An arginine on a helix of the target, a rhodanese domain-containing protein from Campylobacterales, was the landmark of this site, met by acidic side chains from the antibody Fv designed against it. All structures here were computed rather than measured, and each reported effect rests on a prediction model's assessment of the interface.

Target sequence: MLDLGALKSLSTEEFEQKQAEGFAVIDVRRNDEWEQYGIIEGSHKITFFDESGGYDIDKFLAAFSKIVTSKEQPFILVCAHARRTKSIGEFMSLKLNYENIYELEGGINWGWIDKGYQTINP

Starting Fv: VH: QVQLVQSGAEVKKPGASVKVSCKASGYTFANFAYNWVRQAPGQGLEWMGEIGPFMGYTYYDEKFQGRVTMTRDTSISTAYMELSRLRSDDTAVYYCARDLSSDDFPIAYWGQGTTVTVSS VL: DIQMTQSPSFLSASVGDRVTITCRASQSVSDGLAWYQQKPEKAPKRLIYKASSLQSGVPSRFSGSGSGTEFTLTISSLQPEDFATYYCQQAYSIPYTFGQGTKLEIK

Predicted starting complex, target first:
Amino acid sequence: MLDLGALKSLSTEEFEQKQAEGFAVIDVRRNDEWEQYGIIEGSHKITFFDESGGYDIDKFLAAFSKIVTSKEQPFILVCAHARRTKSIGEFMSLKLNYENIYELEGGINWGWIDKGYQTINP
Amino acid sequence: QVQLVQSGAEVKKPGASVKVSCKASGYTFANFAYNWVRQAPGQGLEWMGEIGPFMGYTYYDEKFQGRVTMTRDTSISTAYMELSRLRSDDTAVYYCARDLSSDDFPIAYWGQGTTVTVSS
Amino acid sequence: DIQMTQSPSFLSASVGDRVTITCRASQSVSDGLAWYQQKPEKAPKRLIYKASSLQSGVPSRFSGSGSGTEFTLTISSLQPEDFATYYCQQAYSIPYTFGQGTKLEIK
Repeated sequence: MLDLGALKSLSTEEFEQKQAEGFAVIDVRRNDEWEQYGIIEGSHKITFFDESGGYDIDKFLAAFSKIVTSKEQPFILVCAHARRTKSIGEFMSLKLNYENIYELEGGINWGWIDKGYQTINP
Repeated sequence: QVQLVQSGAEVKKPGASVKVSCKASGYTFANFAYNWVRQAPGQGLEWMGEIGPFMGYTYYDEKFQGRVTMTRDTSISTAYMELSRLRSDDTAVYYCARDLSSDDFPIAYWGQGTTVTVSS
Repeated sequence: DIQMTQSPSFLSASVGDRVTITCRASQSVSDGLAWYQQKPEKAPKRLIYKASSLQSGVPSRFSGSGSGTEFTLTISSLQPEDFATYYCQQAYSIPYTFGQGTKLEIK
């Protein structure tokens, strides 16, 4: 049985603490989602899955590696409901050997917006 | 257009195992989460578990833990659900369902269902 | 586990009627709710996700509303092809759970 590797889930409060500590926040949603719901201030917008579920790992890593420059550097993945981030985090941990991977529990929709936190225009 | 085609009906005796396949076809071959849901005759829908994309994390409903194994083979776009130590109350139609990651919401597209009959 | 309770379990209506079906969650599921239609001998079909978002290809006479613990599915003008069983399902937390279903029959 495969596990999620190094991926850890953060409550909203824990997310705020880690972001304040300087953890990079990677918003892996699509442009239409950013436009519709906004982003968490300070997030880096790097789409992983397109609307049809397609992906390009090399393209993602080209953008991602400009933000996260070592396997030890911690980062937080954010998507709408924390379902895409489980897949992405599992892959980056088990196949790409990133060591300090986090996600926002419930994603931006349930873990941030639903709890009354503000977003900004992308 | 994405379509999910499941394996054919099965008749099993108590104590046996069944393995149901769910093959995705369509214009896009993409790595998605799959959910398995069953429906006993005349009854409602019962979630069994989820297998994730890529490395294939699994979450099983507690009632099936230890009897169910969900796997996938991305090279042929196929998800599998195997249920062991079958009982007569496992008689049901078994559905696979796939996400549509464009909305990040589970159980978007359903296979046609596989009837499993468990009788002595 | 989050329990989903639908009301009514059975509904008889005529073509052209406005129909509402209610779904209640045992605890808040935010907008993490979907509605499915199932015809006899067929797989379910998703109608609504995120409480109120209409699935592509679903007629606009279907609509969903609600958040938290109470949700409704509305069919504004019932058509012959709408006679089916309808299920709500929470997708907020694992295990995902379905309501018991509402069978909608022709009067």

Binder residues carry H: or L: for the heavy or light chain and are numbered sequentially, not by an antibody scheme; target residues have no prefix. The arginine, R83, formed salt bridges with H:E50 and H:D99. Elsewhere, CDR-H2 lay against an aromatic patch around F48 and F91, CDR-H3 reached H81 and R84, and the light chain gathered around W110.

## Variant 1: H:M55F

In CDR-H2, H:M55 lay against the helical residues E90, L94 and K95. Its replacement with phenylalanine left predicted affinity at parity with the start, which remained the working design. The ring kept E90 and L94 but gave up K95, suggesting that this surface could accommodate an aromatic group without rewarding it.

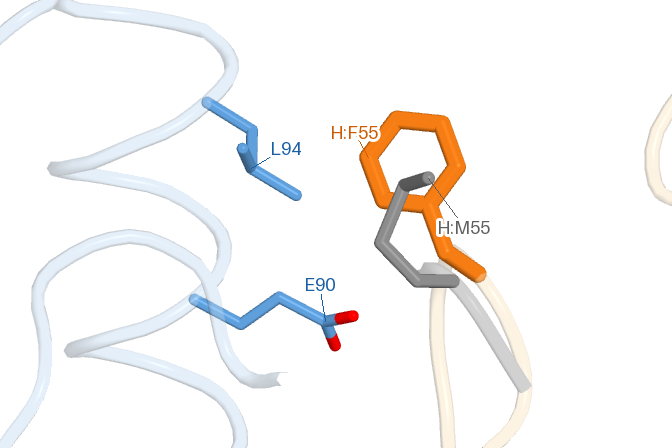
H:M55F beside E90 and L94, with the old binder laid onto the new pose, the old side chain gray, the new one orange and target residues blue. Throughout, dashed lines are the polar contacts of just the one model drawn; the text goes by what most predictions agree on, which may be fewer bonds.

## Variant 2: L:Y92I

L:Y92, in CDR-L3, rested on W110. With isoleucine there, the modelled interface became weaker, and the tyrosine stayed. Isoleucine still touched W110, so the difference probably lay in the quality of packing: a flat ring can cover an indole more broadly than a short, branched chain.

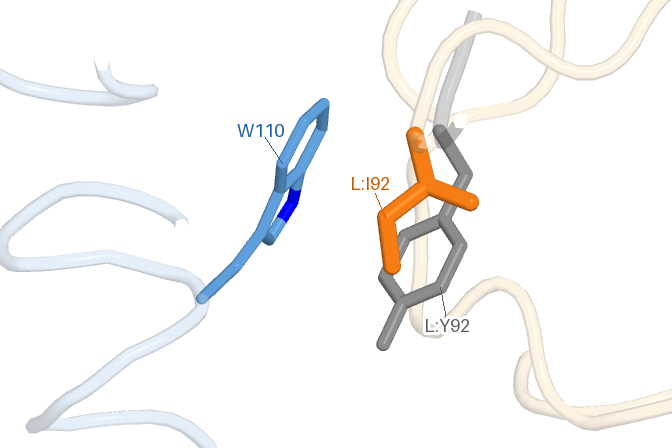
L:Y92I beside the target's W110.

## Variant 3: H:A30K and H:M55E

This variant put lysine at H:A30, a CDR-H1 residue with no stable target contact, and glutamate at H:M55, against E90, L94 and K95. Predicted binding moved neither up nor down, and neither replacement was kept.

The lysine hydrogen-bonded to Y55, the glutamate retained the methionine's partners while forming a salt bridge with K95, and H:N31 settled against G53. The new polar contacts may only have repaid the cost of shedding water, though opposing effects of the replacements could also have cancelled.

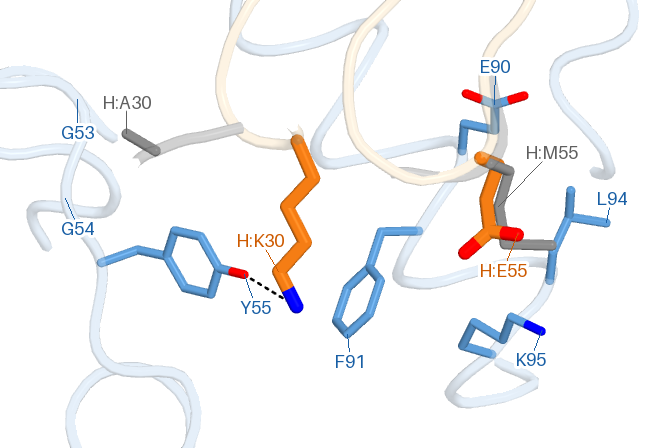
H:A30K and H:M55E, with target residues including Y55, E90, L94 and K95.

## Variant 4: L:G32K

L:G32 of CDR-L1 only grazed W110. Replacing it with lysine brought a large loss of predicted affinity, and the glycine was retained. The model could not place this variant reliably, so there were no contacts to interpret. Plausibly, a long, charged side chain had no room beside the tryptophan.

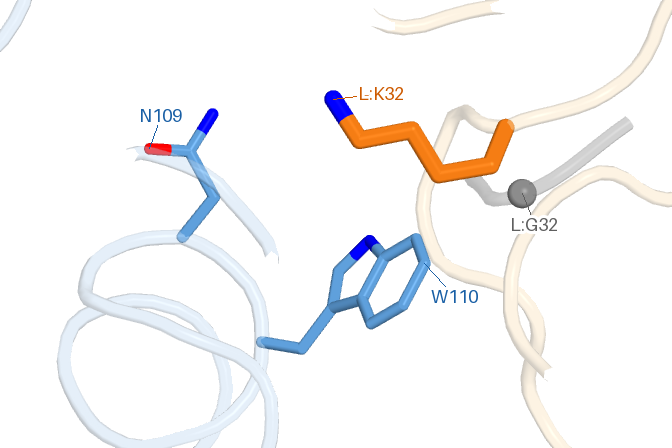
L:G32K with the target's N109 and W110.

## Variant 5: L:G32V

The same glycine at the edge of W110 was next replaced by valine. The computed interface became far weaker than in the working design, which stood unchanged.

Valine did pack against W110, but the heavy chain's contacts shifted. H:S102 lost its backbone hydrogen bond to R30, H:M55 left L94, and H:P53 traded packing on S87 for a backbone hydrogen bond, while H:N31 reached G53 and H:F54 reached I57. Since charged and nonpolar replacements both fared badly, the likely problem was bulk, or a backbone conformation that favored glycine.

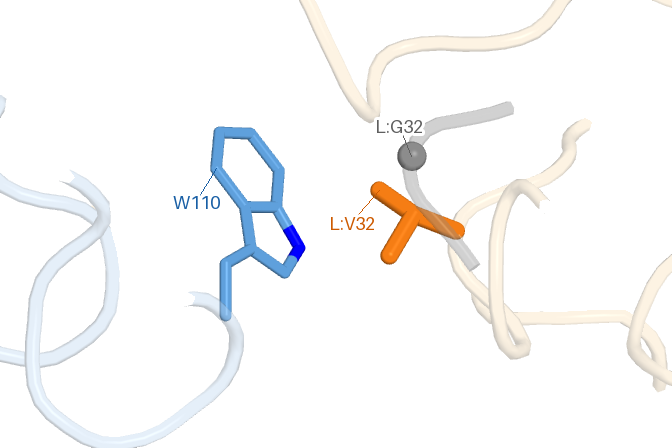
L:G32V next to the target's W110.

## Variant 6: L:D31I

The neighboring L:D31 hydrogen-bonded to W110. With isoleucine in its place, predicted binding moved downward, so the aspartate remained. Isoleucine and H:F105 both leaned on W110, but the hydrogen bond was gone, as were the contacts of H:P53 with S87, H:M55 with L94 and H:S102 with R30. Extra nonpolar contact apparently could not substitute for an acceptor facing the indole NH.

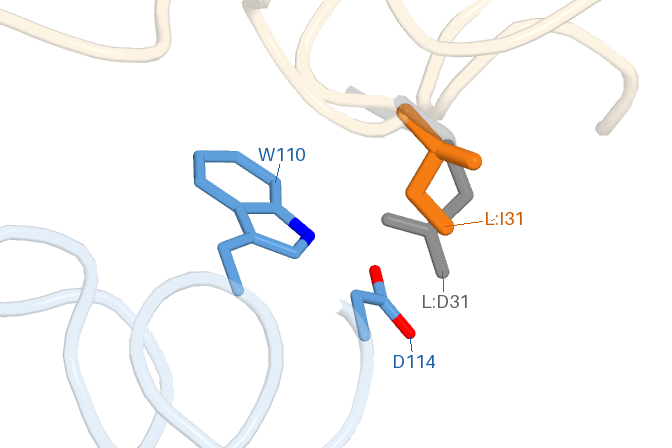
L:D31I with the target's W110 and D114.

## Variant 7: H:T58V

H:T58, in CDR-H2, brushed the target's first residue, M1. The similarly shaped valine gave about the same predicted affinity and was not carried forward. It merely skimmed L2, as might be expected of a peripheral position. Farther away, H:S101 gained a hydrogen bond to the G53 backbone, and H:D104 exchanged its bond to the R84 backbone for a salt bridge with R83.

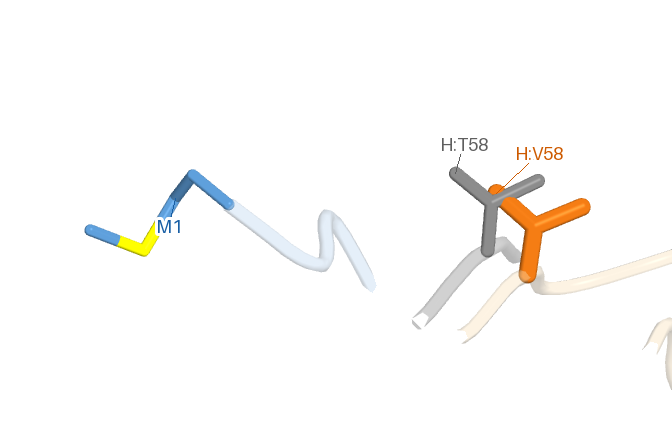
H:T58V near the target's M1.

## Variant 8: H:D104E

H:D104 of CDR-H3 nestled against A80, R83 and R84, hydrogen-bonded to the backbone of H81 and R84, and formed a salt bridge with R84. Lengthening it to glutamate made the modelled interface neither stronger nor weaker, and the aspartate stayed.

Glutamate preserved the salt bridge and bonded to the backbone of A80, H81, R83 and R84. Backbone amides beside an arginine make a good cradle for an anion, and this one seemed to accept a carboxylate at either length.

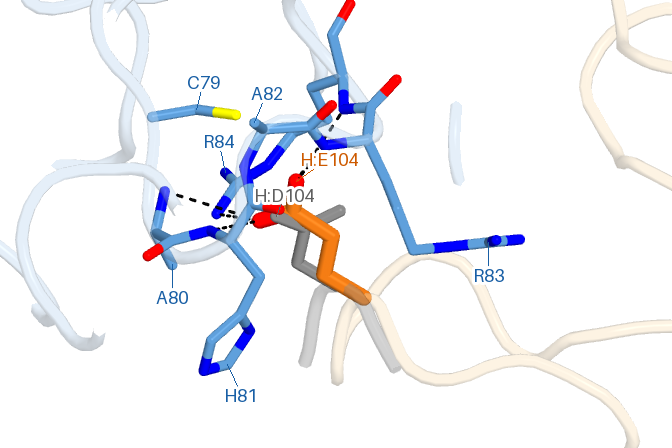
H:D104E beside the target segment from C79 to R84.

## Variant 9: H:Y27L and H:E50D

Leucine replaced H:Y27 of CDR-H1, which had no lasting contact with the target, and aspartate replaced H:E50, the CDR-H2 partner of R83. Per the model, binding declined, and both were discarded.

The leucine made no stable contact either, while the shorter acid no longer reached R83. That missing salt bridge was the likeliest cause, although an effect of H:Y27L on loop shape could not be excluded.

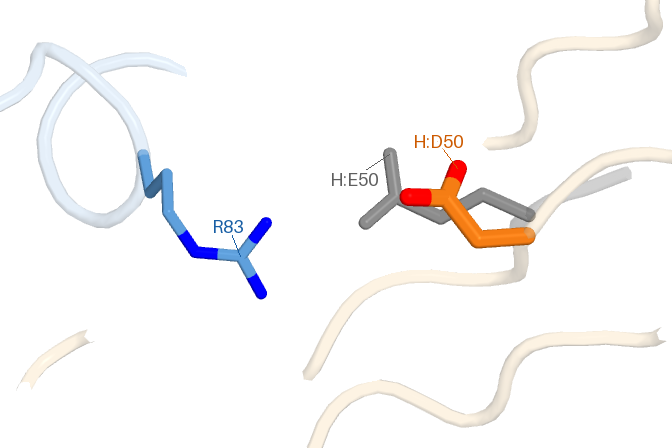
H:E50D with the target's R83.

## Variant 10: H:F32H and L:A91S

H:F32 of CDR-H1, which lay against G53, became histidine, while L:A91 of CDR-L3, at the fringe of W110, became serine. The result was a gain in predicted affinity, and the pair entered the working design.

The histidine held no steady contact, and the serine still only grazed W110. Elsewhere, H:F105 came to rest on H81 and L:K50 hydrogen-bonded to Y37, while the backbone of H:D104 lost its bond to H81. A small resettling of the loops may have been responsible, but neither replacement could be credited alone.

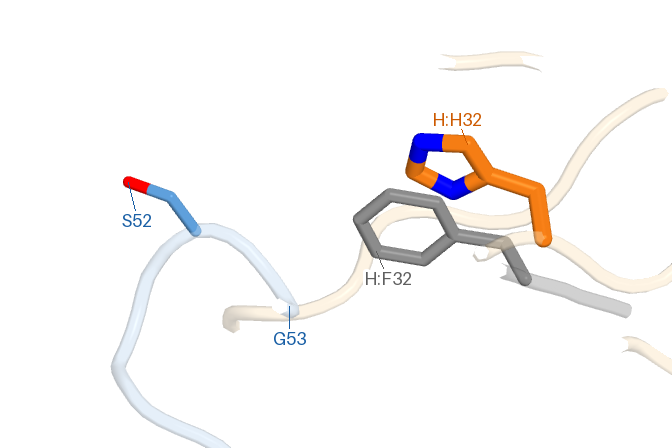
H:F32H near the target's S52 and G53.

## Variant 11: L:I94Y

L:I94, in CDR-L3, had no consistent partner on the target. With tyrosine there, the computed interface became stronger, and the replacement was carried forward. The ring reached the leucine L2 near the target's N terminus, probably burying nonpolar surface that the shorter isoleucine had left uncovered.

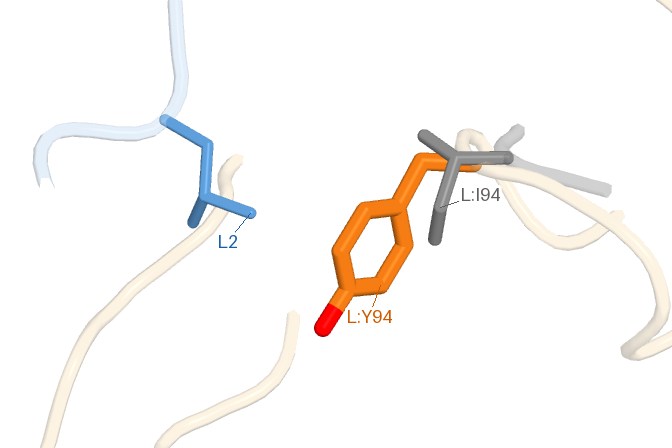
L:I94Y beside the target's L2.

## Variant 12: L:Y96F

L:Y96, also in CDR-L3, hydrogen-bonded to R83. When phenylalanine took its place, modelled binding neither rose nor fell, and the working design kept tyrosine. Lacking the hydroxyl, the ring scarcely met R83, and H:N31 also slipped off G53. The hydrogen bond seemed dispensable, perhaps because the arginine already had carboxylate partners.

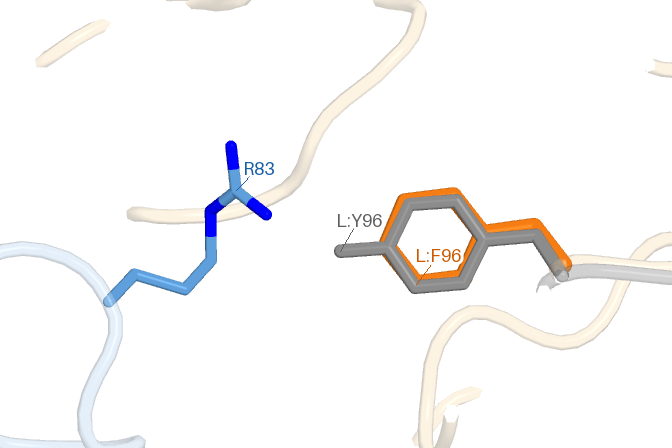
L:Y96F next to the target's R83.

## Variant 13: H:F54L

H:F54 of CDR-H2 sat among F48, F49, Y55, S87 and F91. Replacing it with leucine raised predicted affinity, and this variant became the working design. Leucine touched the same residues, so the contacts alone did not explain the gain. A smaller, more adaptable hydrophobe may have fitted between the target's rings with less strain.

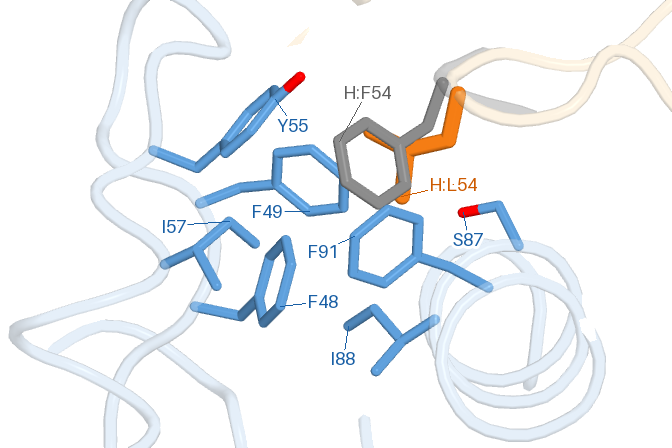
H:F54L among target residues including F48, F49, Y55, S87 and F91.

## Variant 14: H:S101L

H:S101, in CDR-H3, made only glancing contact with R30, E51, S52 and G53. With leucine there, the predicted interface was about as strong as before, and the serine was retained. The leucine lay against F49 and G53, its backbone hydrogen-bonded to R30, and H:Y57 picked up E90. Crowding a largely polar loop may have offset the added packing.

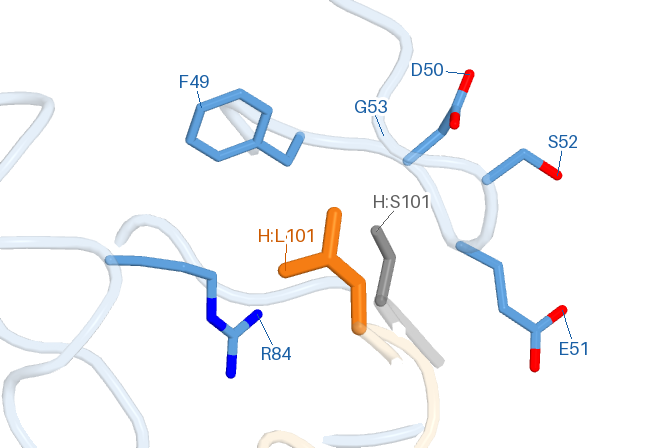
H:S101L with the target loop from F49 to G53, and R84.

## What this target wants from a binder

The best design combined H:F32H, L:A91S, L:I94Y and H:F54L. It had a confidently modelled interface and was predicted to bind far better than the start.

Final Fv: VH: QVQLVQSGAEVKKPGASVKVSCKASGYTFANHAYNWVRQAPGQGLEWMGEIGPLMGYTYYDEKFQGRVTMTRDTSISTAYMELSRLRSDDTAVYYCARDLSSDDFPIAYWGQGTTVTVSS VL: DIQMTQSPSFLSASVGDRVTITCRASQSVSDGLAWYQQKPEKAPKRLIYKASSLQSGVPSRFSGSGSGTEFTLTISSLQPEDFATYYCQQSYSYPYTFGQGTKLEIK

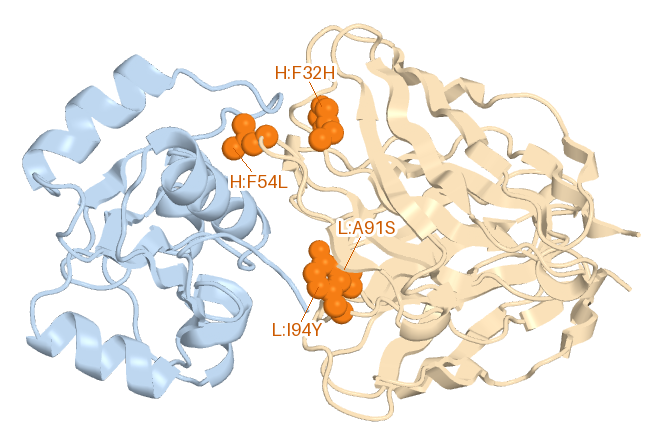
The whole final complex, with the target pale blue, the binder pale orange and side chains that differ from the start as orange spheres.

Around R83 and R84, the predictions favored acids with enough reach: glutamate at H:50, alongside the untested H:D99, and either aspartate or glutamate at H:104. Around W110, they favored a hydrogen-bond acceptor at L:31, an aromatic ring at L:92 and, most strongly, glycine at L:32. Leucine at H:54 suited the aromatic patch better than phenylalanine, and tyrosine at L:94 extended the interface to L2. Histidine at H:32 and serine at L:91 were supported only as a pair.

The modelled losses argued against adding bulk at L:32, exchanging the partners of W110 for isoleucine and, less certainly, shortening the acid at H:50. Replacements at H:30, H:55, H:58, H:101 and L:96 left predicted binding about level, even when they added contacts.